# Interface mutations in a minibinder against a prophage protein

The starting design was an 81-residue minibinder that lay with two helices against a largely helical prophage protein. The target sequence used here may represent one domain of that protein.

Target sequence: MTGNIHDKYEGLCLAPDSFANNIHNLLCAVVVLQMSDNDAIKRTGDEVLEFARCYAEAAAEKELTS

Starting design: SLADQIKEAMLIEIIPTAKKLVKLLAKFRREARAAGTPGAPELIGIIERFERKLKDYIEQLKRELVEVRWHMHHGHHSQQQ

Co-folded model of the target and the binder:
């Protein structure tokens, strides 16, 4: 498990209730950013989505090793 | 125009959501700093970049709202054929 991108996301709260709320807010923001006509802003939405994916991956991996 | 009115309505809904995300990112940054894991400096850098981009985005949305209101008052007839 060491040396992967999701290792650095272990510092964020992975408790189920907090995780679900945080993912919800991240995904709402992705939708908002991707609604923009501005390409740079849309790309920022893609980056937030990737952040959310890595965060969720860290949470999923922790569950598998618990 | 109708398109302008729809865009104005969307901007009014989007801005509070973007502000909530800035607050969430600041919370994540504080959590990462407190955790002190080996990856924390890299994660904090990622979060700070998103915070900066999103704050710039919020200011852009505010400017777009002003522009939409301008277009509704000054440019709608000759430019919407």
């Amino acid at each position: 498990m060491t040396g992967n991108i999701h290792d650095k996301y272990e510092g964020l709260c992975l408790a189920p209730d907090s995780f679900a709320n945080n993912i919800h807010n991240l995904l709402c923001a992705v939708v908002v950013l991707q609604m923009s006509d501005n390409d740079a802003i849309k790309r920022t939405g893609d980056e937030v989505l990737e952040f959310a994916r890595c965060y969720a991956e860290a949470a999923a991996e922790k569950e598998l090793t618990s | 125009s109708l398109a302008d009115q729809i865009k104005e309505a969307m901007l009014i809904e989007i801005i509070p959501t973007a502000k909530k995300l800035v607050k969430l990112l600041a919370k994540f940054r504080r959590e990462a700093r407190a955790a002190g894991t080996p990856g924390a400096p890299e994660l904090i850098g990622i979060i700070e970049r998103f915070e900066r981009k999103l704050k710039d985005y919020i200011e852009q949305l505010k400017r777009e709202l002003v522009e939409v209101r301008w277009h509704m008052h000054h440019g709608h007839h000759s430019q919407q054929q």

Binder helix 1 ran from target Met35 and Val32, past Ala29, Leu26 and Asn22, to a target loop containing Gly11, Leu12 and Cys13. Helix 2 lay against target Tyr9, Leu33, Ile41 and Phe51, among others, and formed salt bridges with target Lys8 and Glu47.

All structures and binding changes described here were computed predictions, not experimental observations. Each design carried one mutation in the template, meaning the best design up to that point, and only an improvement replaced the template.

## Helix 2 near target Glu47

R49E reversed the charge of binder Arg49, which formed a salt bridge with target Glu47. This variant was predicted to bind about as well as the template and was not retained. Glu49 made no stable target contact, suggesting that the bridge had contributed little, as is common for ion pairs exposed to water.

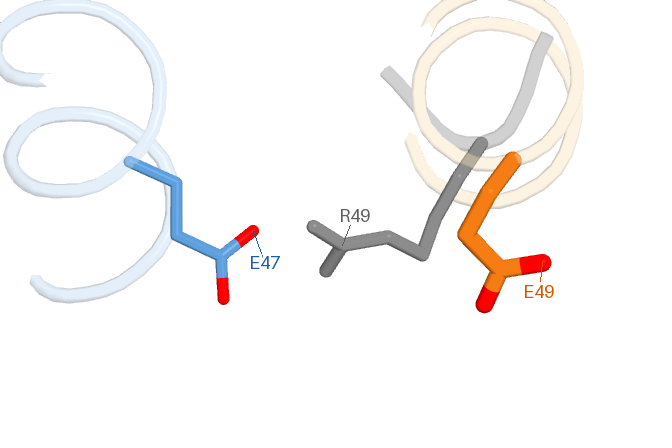
R49E beside target Glu47, with the old side chain in gray, the new one in orange and target residues in blue. Each close-up shows one of several predicted models, with close polar atoms joined by dashes; the text follows the consensus of the predictions, so the two can differ.

F50L placed a smaller, aliphatic side chain where binder Phe50 had rested against target Glu47, Val48 and Phe51. The complex was predicted to form far more readily, and this design became the template. Leu50 touched only Glu47, while binder Leu54 gained contact with target Thr44. The ring may have been too bulky for helix 2 to settle well, although the contacts alone did not explain so large a gain.

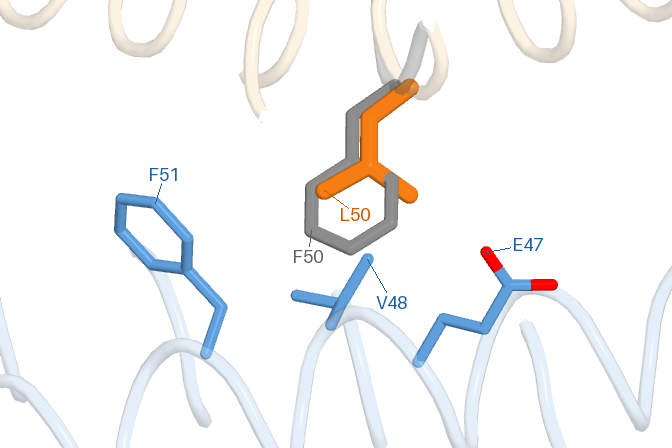
F50L with target Glu47, Val48 and Phe51.

## The contact face of helix 1

F28M altered binder Phe28, which sat in a pocket formed by target Leu12, Asn22, Leu26, Phe51 and Tyr55. The mutation yielded a looser predicted binder than the template. Met28 reached neither Asn22 nor Leu26, and binder Glu31 lost its hydrogen bond to the backbone of target Cys13, although binder Leu25 now met target Phe51. A flexible chain probably filled the pocket less completely than the ring.

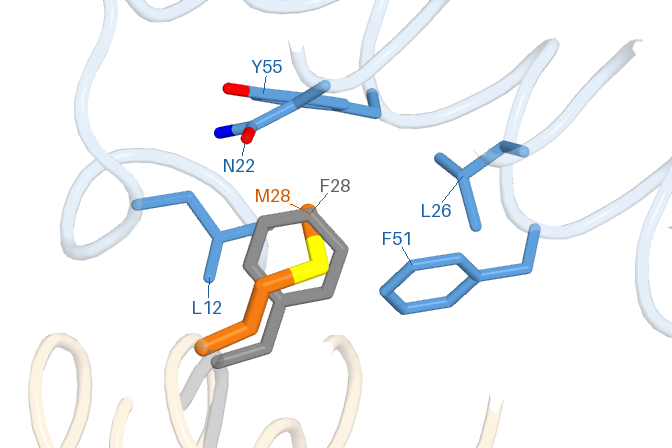
F28M with target Leu12, Asn22, Leu26, Phe51 and Tyr55.

L21R introduced a charge at binder Leu21, which touched target Ala29 and Val48. In the prediction, association seemed to deteriorate. Arg21 hydrogen-bonded to target Asn25 and lay against Cys28 and Ala29. Some contacts formed elsewhere, but binder Thr17 parted from target Ala29 and Val32, and binder Leu54 from target Thr44. The new polar bonds apparently did not repay the disturbed nonpolar packing.

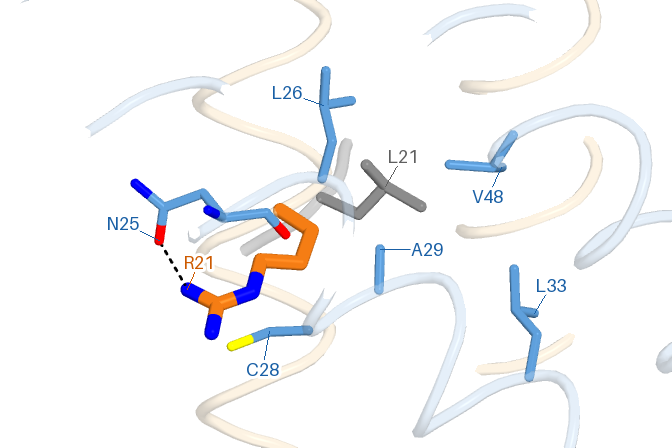
L21R with target Asn25, Leu26, Cys28, Ala29, Leu33 and Val48.

F28E put a carboxylate in place of the binder ring that lay among target Leu12, Leu26 and Phe51. Relative to the template, the computed outcome was a large loss of binding. No reliable pose emerged, so new contacts could not be assigned. The cost of burying a charge in a mostly hydrophobic pocket was a likely cause.

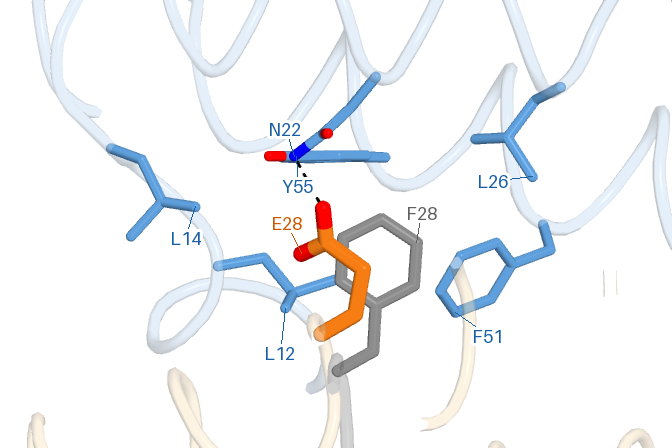
F28E with target Leu12, Leu14, Asn22, Leu26, Phe51 and Tyr55.

F28V exchanged the same ring, with its contacts from target Leu12 to Tyr55, for a short, branched side chain. The variant was predicted to be a far weaker binder than the template. It could not be placed on the target with confidence. Hydrophobicity alone seemed insufficient, perhaps because valine has little reach and is only modestly suited to helices.

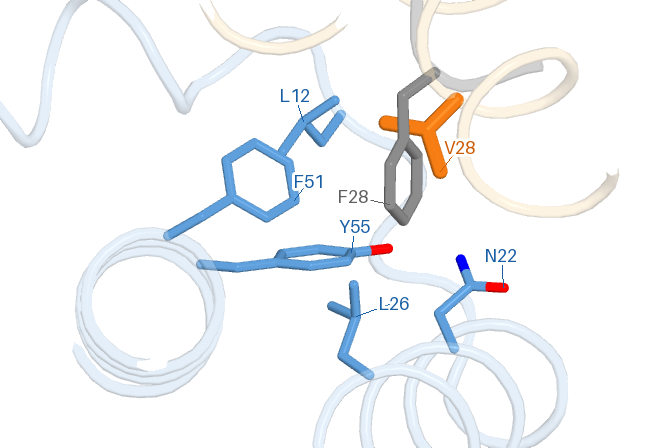
F28V with target Leu12, Asn22, Leu26, Phe51 and Tyr55.

K27Y changed the neighboring binder residue, Lys27, which only grazed target Asn22. With this mutation, the complex was expected to form less readily. Tyr27 made the same glancing contact, so the ring added no real packing. The contacts did not account for the decline.

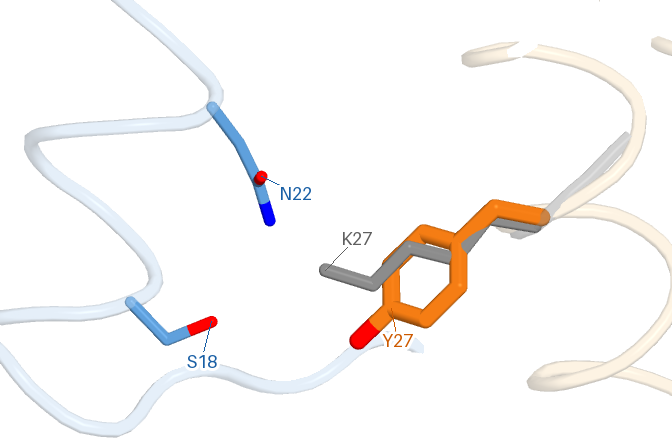
K27Y with target Ser18 and Asn22.

## Positions around target Leu12 and Glu47

G39L added a side chain at binder Gly39, near the start of helix 2 and in marginal contact with target Lys8. It yielded a looser binder in the model. Leu39 met Gly11 in the target loop, while binder Ala35 lost its contact with that residue and binder Tyr57 gained a hydrogen bond to target Thr44. Leucine may merely have displaced an existing contact, while removing a glycine that suited the backbone near the turn.

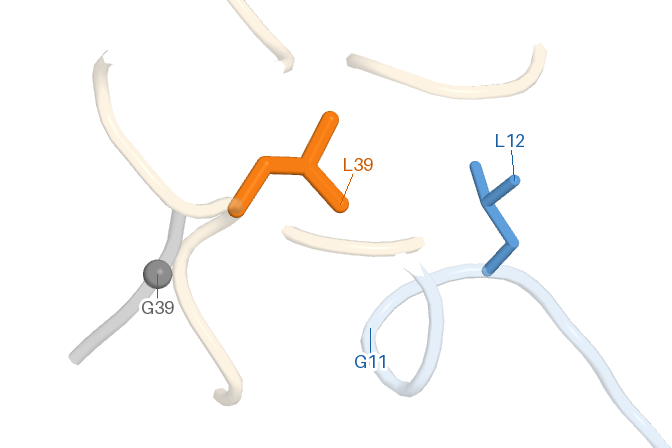
G39L with target Gly11 and Leu12, the old binder superimposed on the new pose.

F28Y added a hydroxyl to binder Phe28, within the pocket bounded by target Leu12, Asn22, Leu26, Phe51 and Tyr55. Modelled association appeared to deteriorate sharply. Tyr28 kept most of the packing and hydrogen-bonded to Asn22, but it no longer touched Tyr55, and the bond from binder Glu31 to target Cys13 was lost. Accommodating the hydroxyl probably shifted the ring in a pocket with little room to spare.

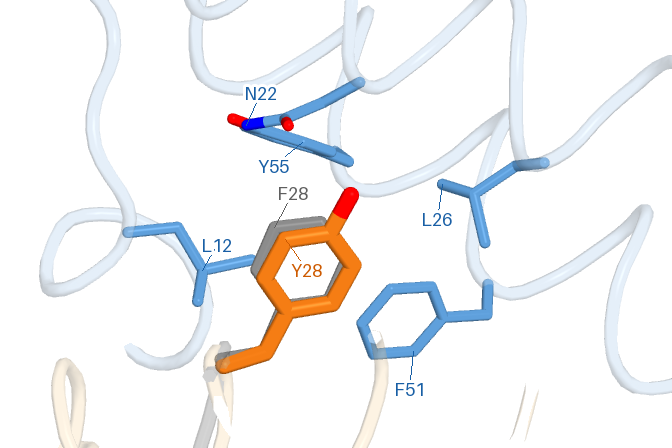
F28Y with target Leu12, Asn22, Leu26, Phe51 and Tyr55.

F28S left a small polar residue where binder Phe28 had met target Phe51, Tyr55 and their neighbors. The predicted result was a large loss against the template. No dependable binding arrangement was found. Serine presumably left the pocket empty and deprived helix 1 of an anchor.

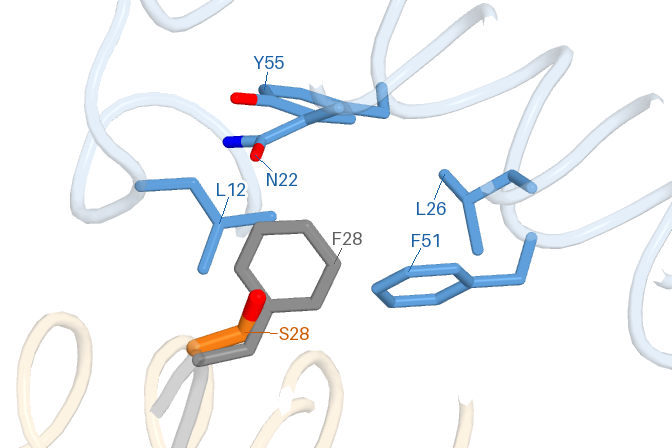
F28S with target Leu12, Asn22, Leu26, Phe51 and Tyr55.

R49P substituted proline for binder Arg49, a salt-bridge partner of target Glu47 in helix 2. This variant was computed to be a weaker binder than the template. Pro49 had no lasting contact with the target. Because R49E had removed the same bridge without evident cost, the likelier cause was strain in the helix, where proline cannot donate a backbone hydrogen bond.

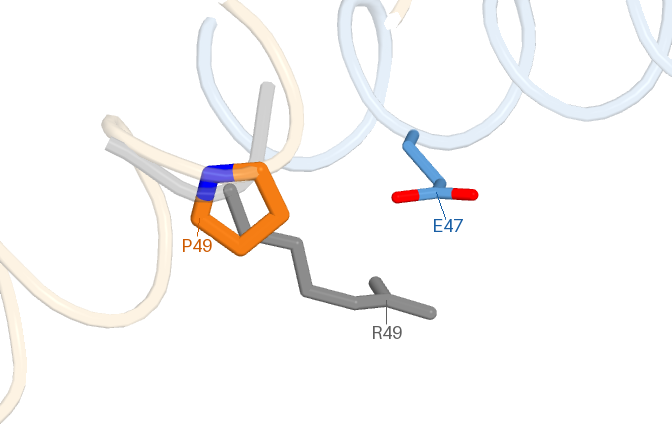
R49P with target Glu47.

L50N replaced binder Leu50, which rested on target Glu47, with a polar residue of similar size. The complex was predicted to form far less readily. Asn50 hydrogen-bonded to Glu47 instead of packing against it. That bond probably could not offset the loss of nonpolar surface and the cost of stripping water from the amide.

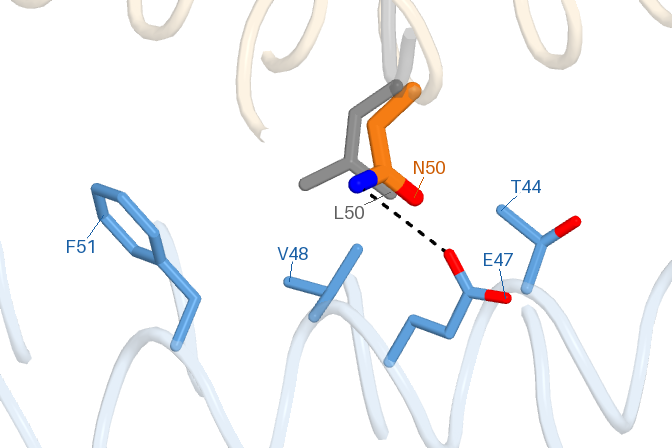
L50N with target Thr44, Glu47, Val48 and Phe51.

F28L substituted leucine for the binder ring that spanned target Leu12, Asn22, Leu26, Phe51 and Tyr55. Applied to the template, it gave looser predicted binding. Leu28 retained only Leu12 and Phe51. Like methionine, it cost less than the short, polar or charged replacements, consistent with a larger nonpolar side chain partly standing in for phenylalanine.

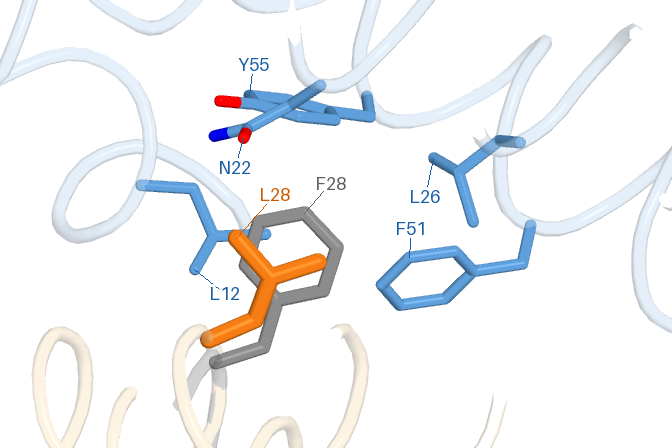
F28L with target Leu12, Asn22, Leu26, Phe51 and Tyr55.

## The middle of helix 1 and the face of helix 2

A18L enlarged binder Ala18, a helix 1 residue with no persistent target contact. Predicted association improved, and this design, which also carried F50L, became the template. Leu18 lay against target Ala29, Val32 and Leu33, probably covering a hydrophobic patch beyond the reach of alanine. Nearby packing shifted as well. Binder Thr17 moved from target Ala29 to Cys28, binder Leu21 took over target Leu26 from binder Leu24 and Phe28, and binder Leu25 reached target Phe51.

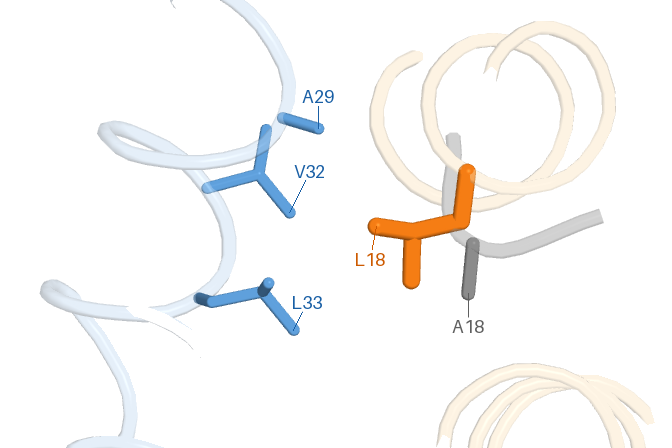
A18L with target Ala29, Val32 and Leu33.

L43R placed a long, charged side chain in helix 2, where binder Leu43 nestled among target Lys8, Tyr9, Leu12 and Phe51. Compared with the new template, the computed outcome was a loss. Arg43 hydrogen-bonded to the backbone of target Lys8 and Glu10 and still touched Tyr9 and Leu12, but not Phe51. Packing of binder Ala35 against target Gly11, and of binder Glu42 against target Lys8, also disappeared. As at position 21, hydrogen bonds seemed a poor exchange for a well-seated leucine.

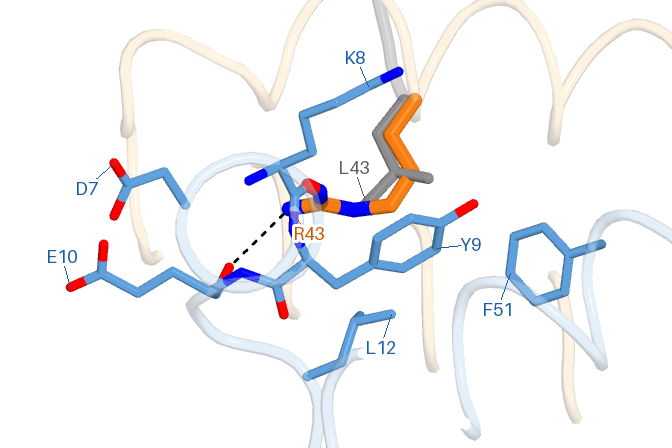
L43R with target Asp7, Lys8, Tyr9, Glu10, Leu12 and Phe51.

L50N was also made in the template containing Leu18, in which binder Leu50 still leaned on target Glu47. The variant was predicted to bind more weakly than that template. Asn50 again hydrogen-bonded to Glu47, while binder Leu24 regained target Leu26 and binder Leu25 lost target Phe51. The penalty was smaller than before, but pointed to the same preference for a nonpolar residue.

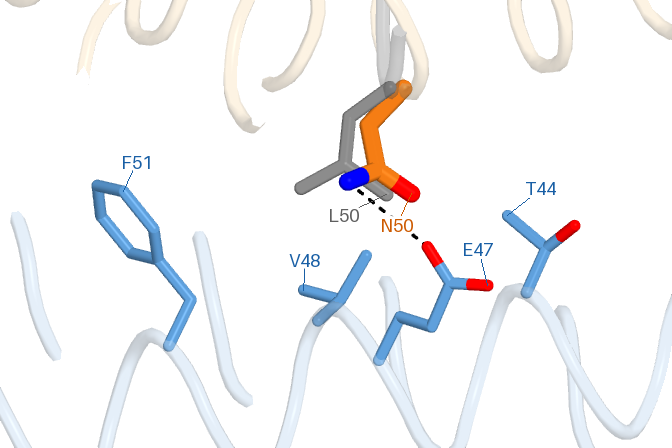
L50N in the template containing Leu18, with target Thr44, Glu47, Val48 and Phe51.

## The interface as a whole

The best design combined F50L and A18L. It was predicted to bind far better than the starting design, and its interface was modelled with confidence.

Final design: SLADQIKEAMLIEIIPTLKKLVKLLAKFRREARAAGTPGAPELIGIIERLERKLKDYIEQLKRELVEVRWHMHHGHHSQQQ

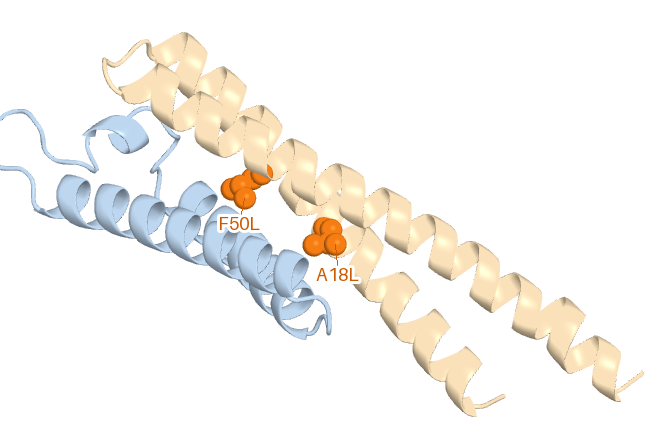
The final complex, with the target in pale blue, the binder in pale orange and the side chains changed by A18L and F50L as orange spheres.

The predictions favored a closely fitted hydrophobic face across both binder helices. On helix 1, Phe28 anchored the pocket of target Leu12, Asn22, Phe51 and Tyr55 and outperformed every replacement tried, while Leu18 and Leu21 covered the patch around target Ala29. On helix 2, leucine was preferred to arginine at position 43, and to both phenylalanine and asparagine at position 50. Binder Glu42 and Lys53 kept their salt bridges and Glu31 its bond to the target backbone, although none was tested directly. The Arg49 bridge appeared dispensable.

The predictions disfavored charged or polar groups at binder positions 21, 28, 43 and 50, even when these formed new hydrogen bonds. They also disfavored proline at position 49 and the bulky residues tried at the peripheral positions 27 and 39. Added bulk improved predicted binding only at position 18, where it reached nonpolar target surface.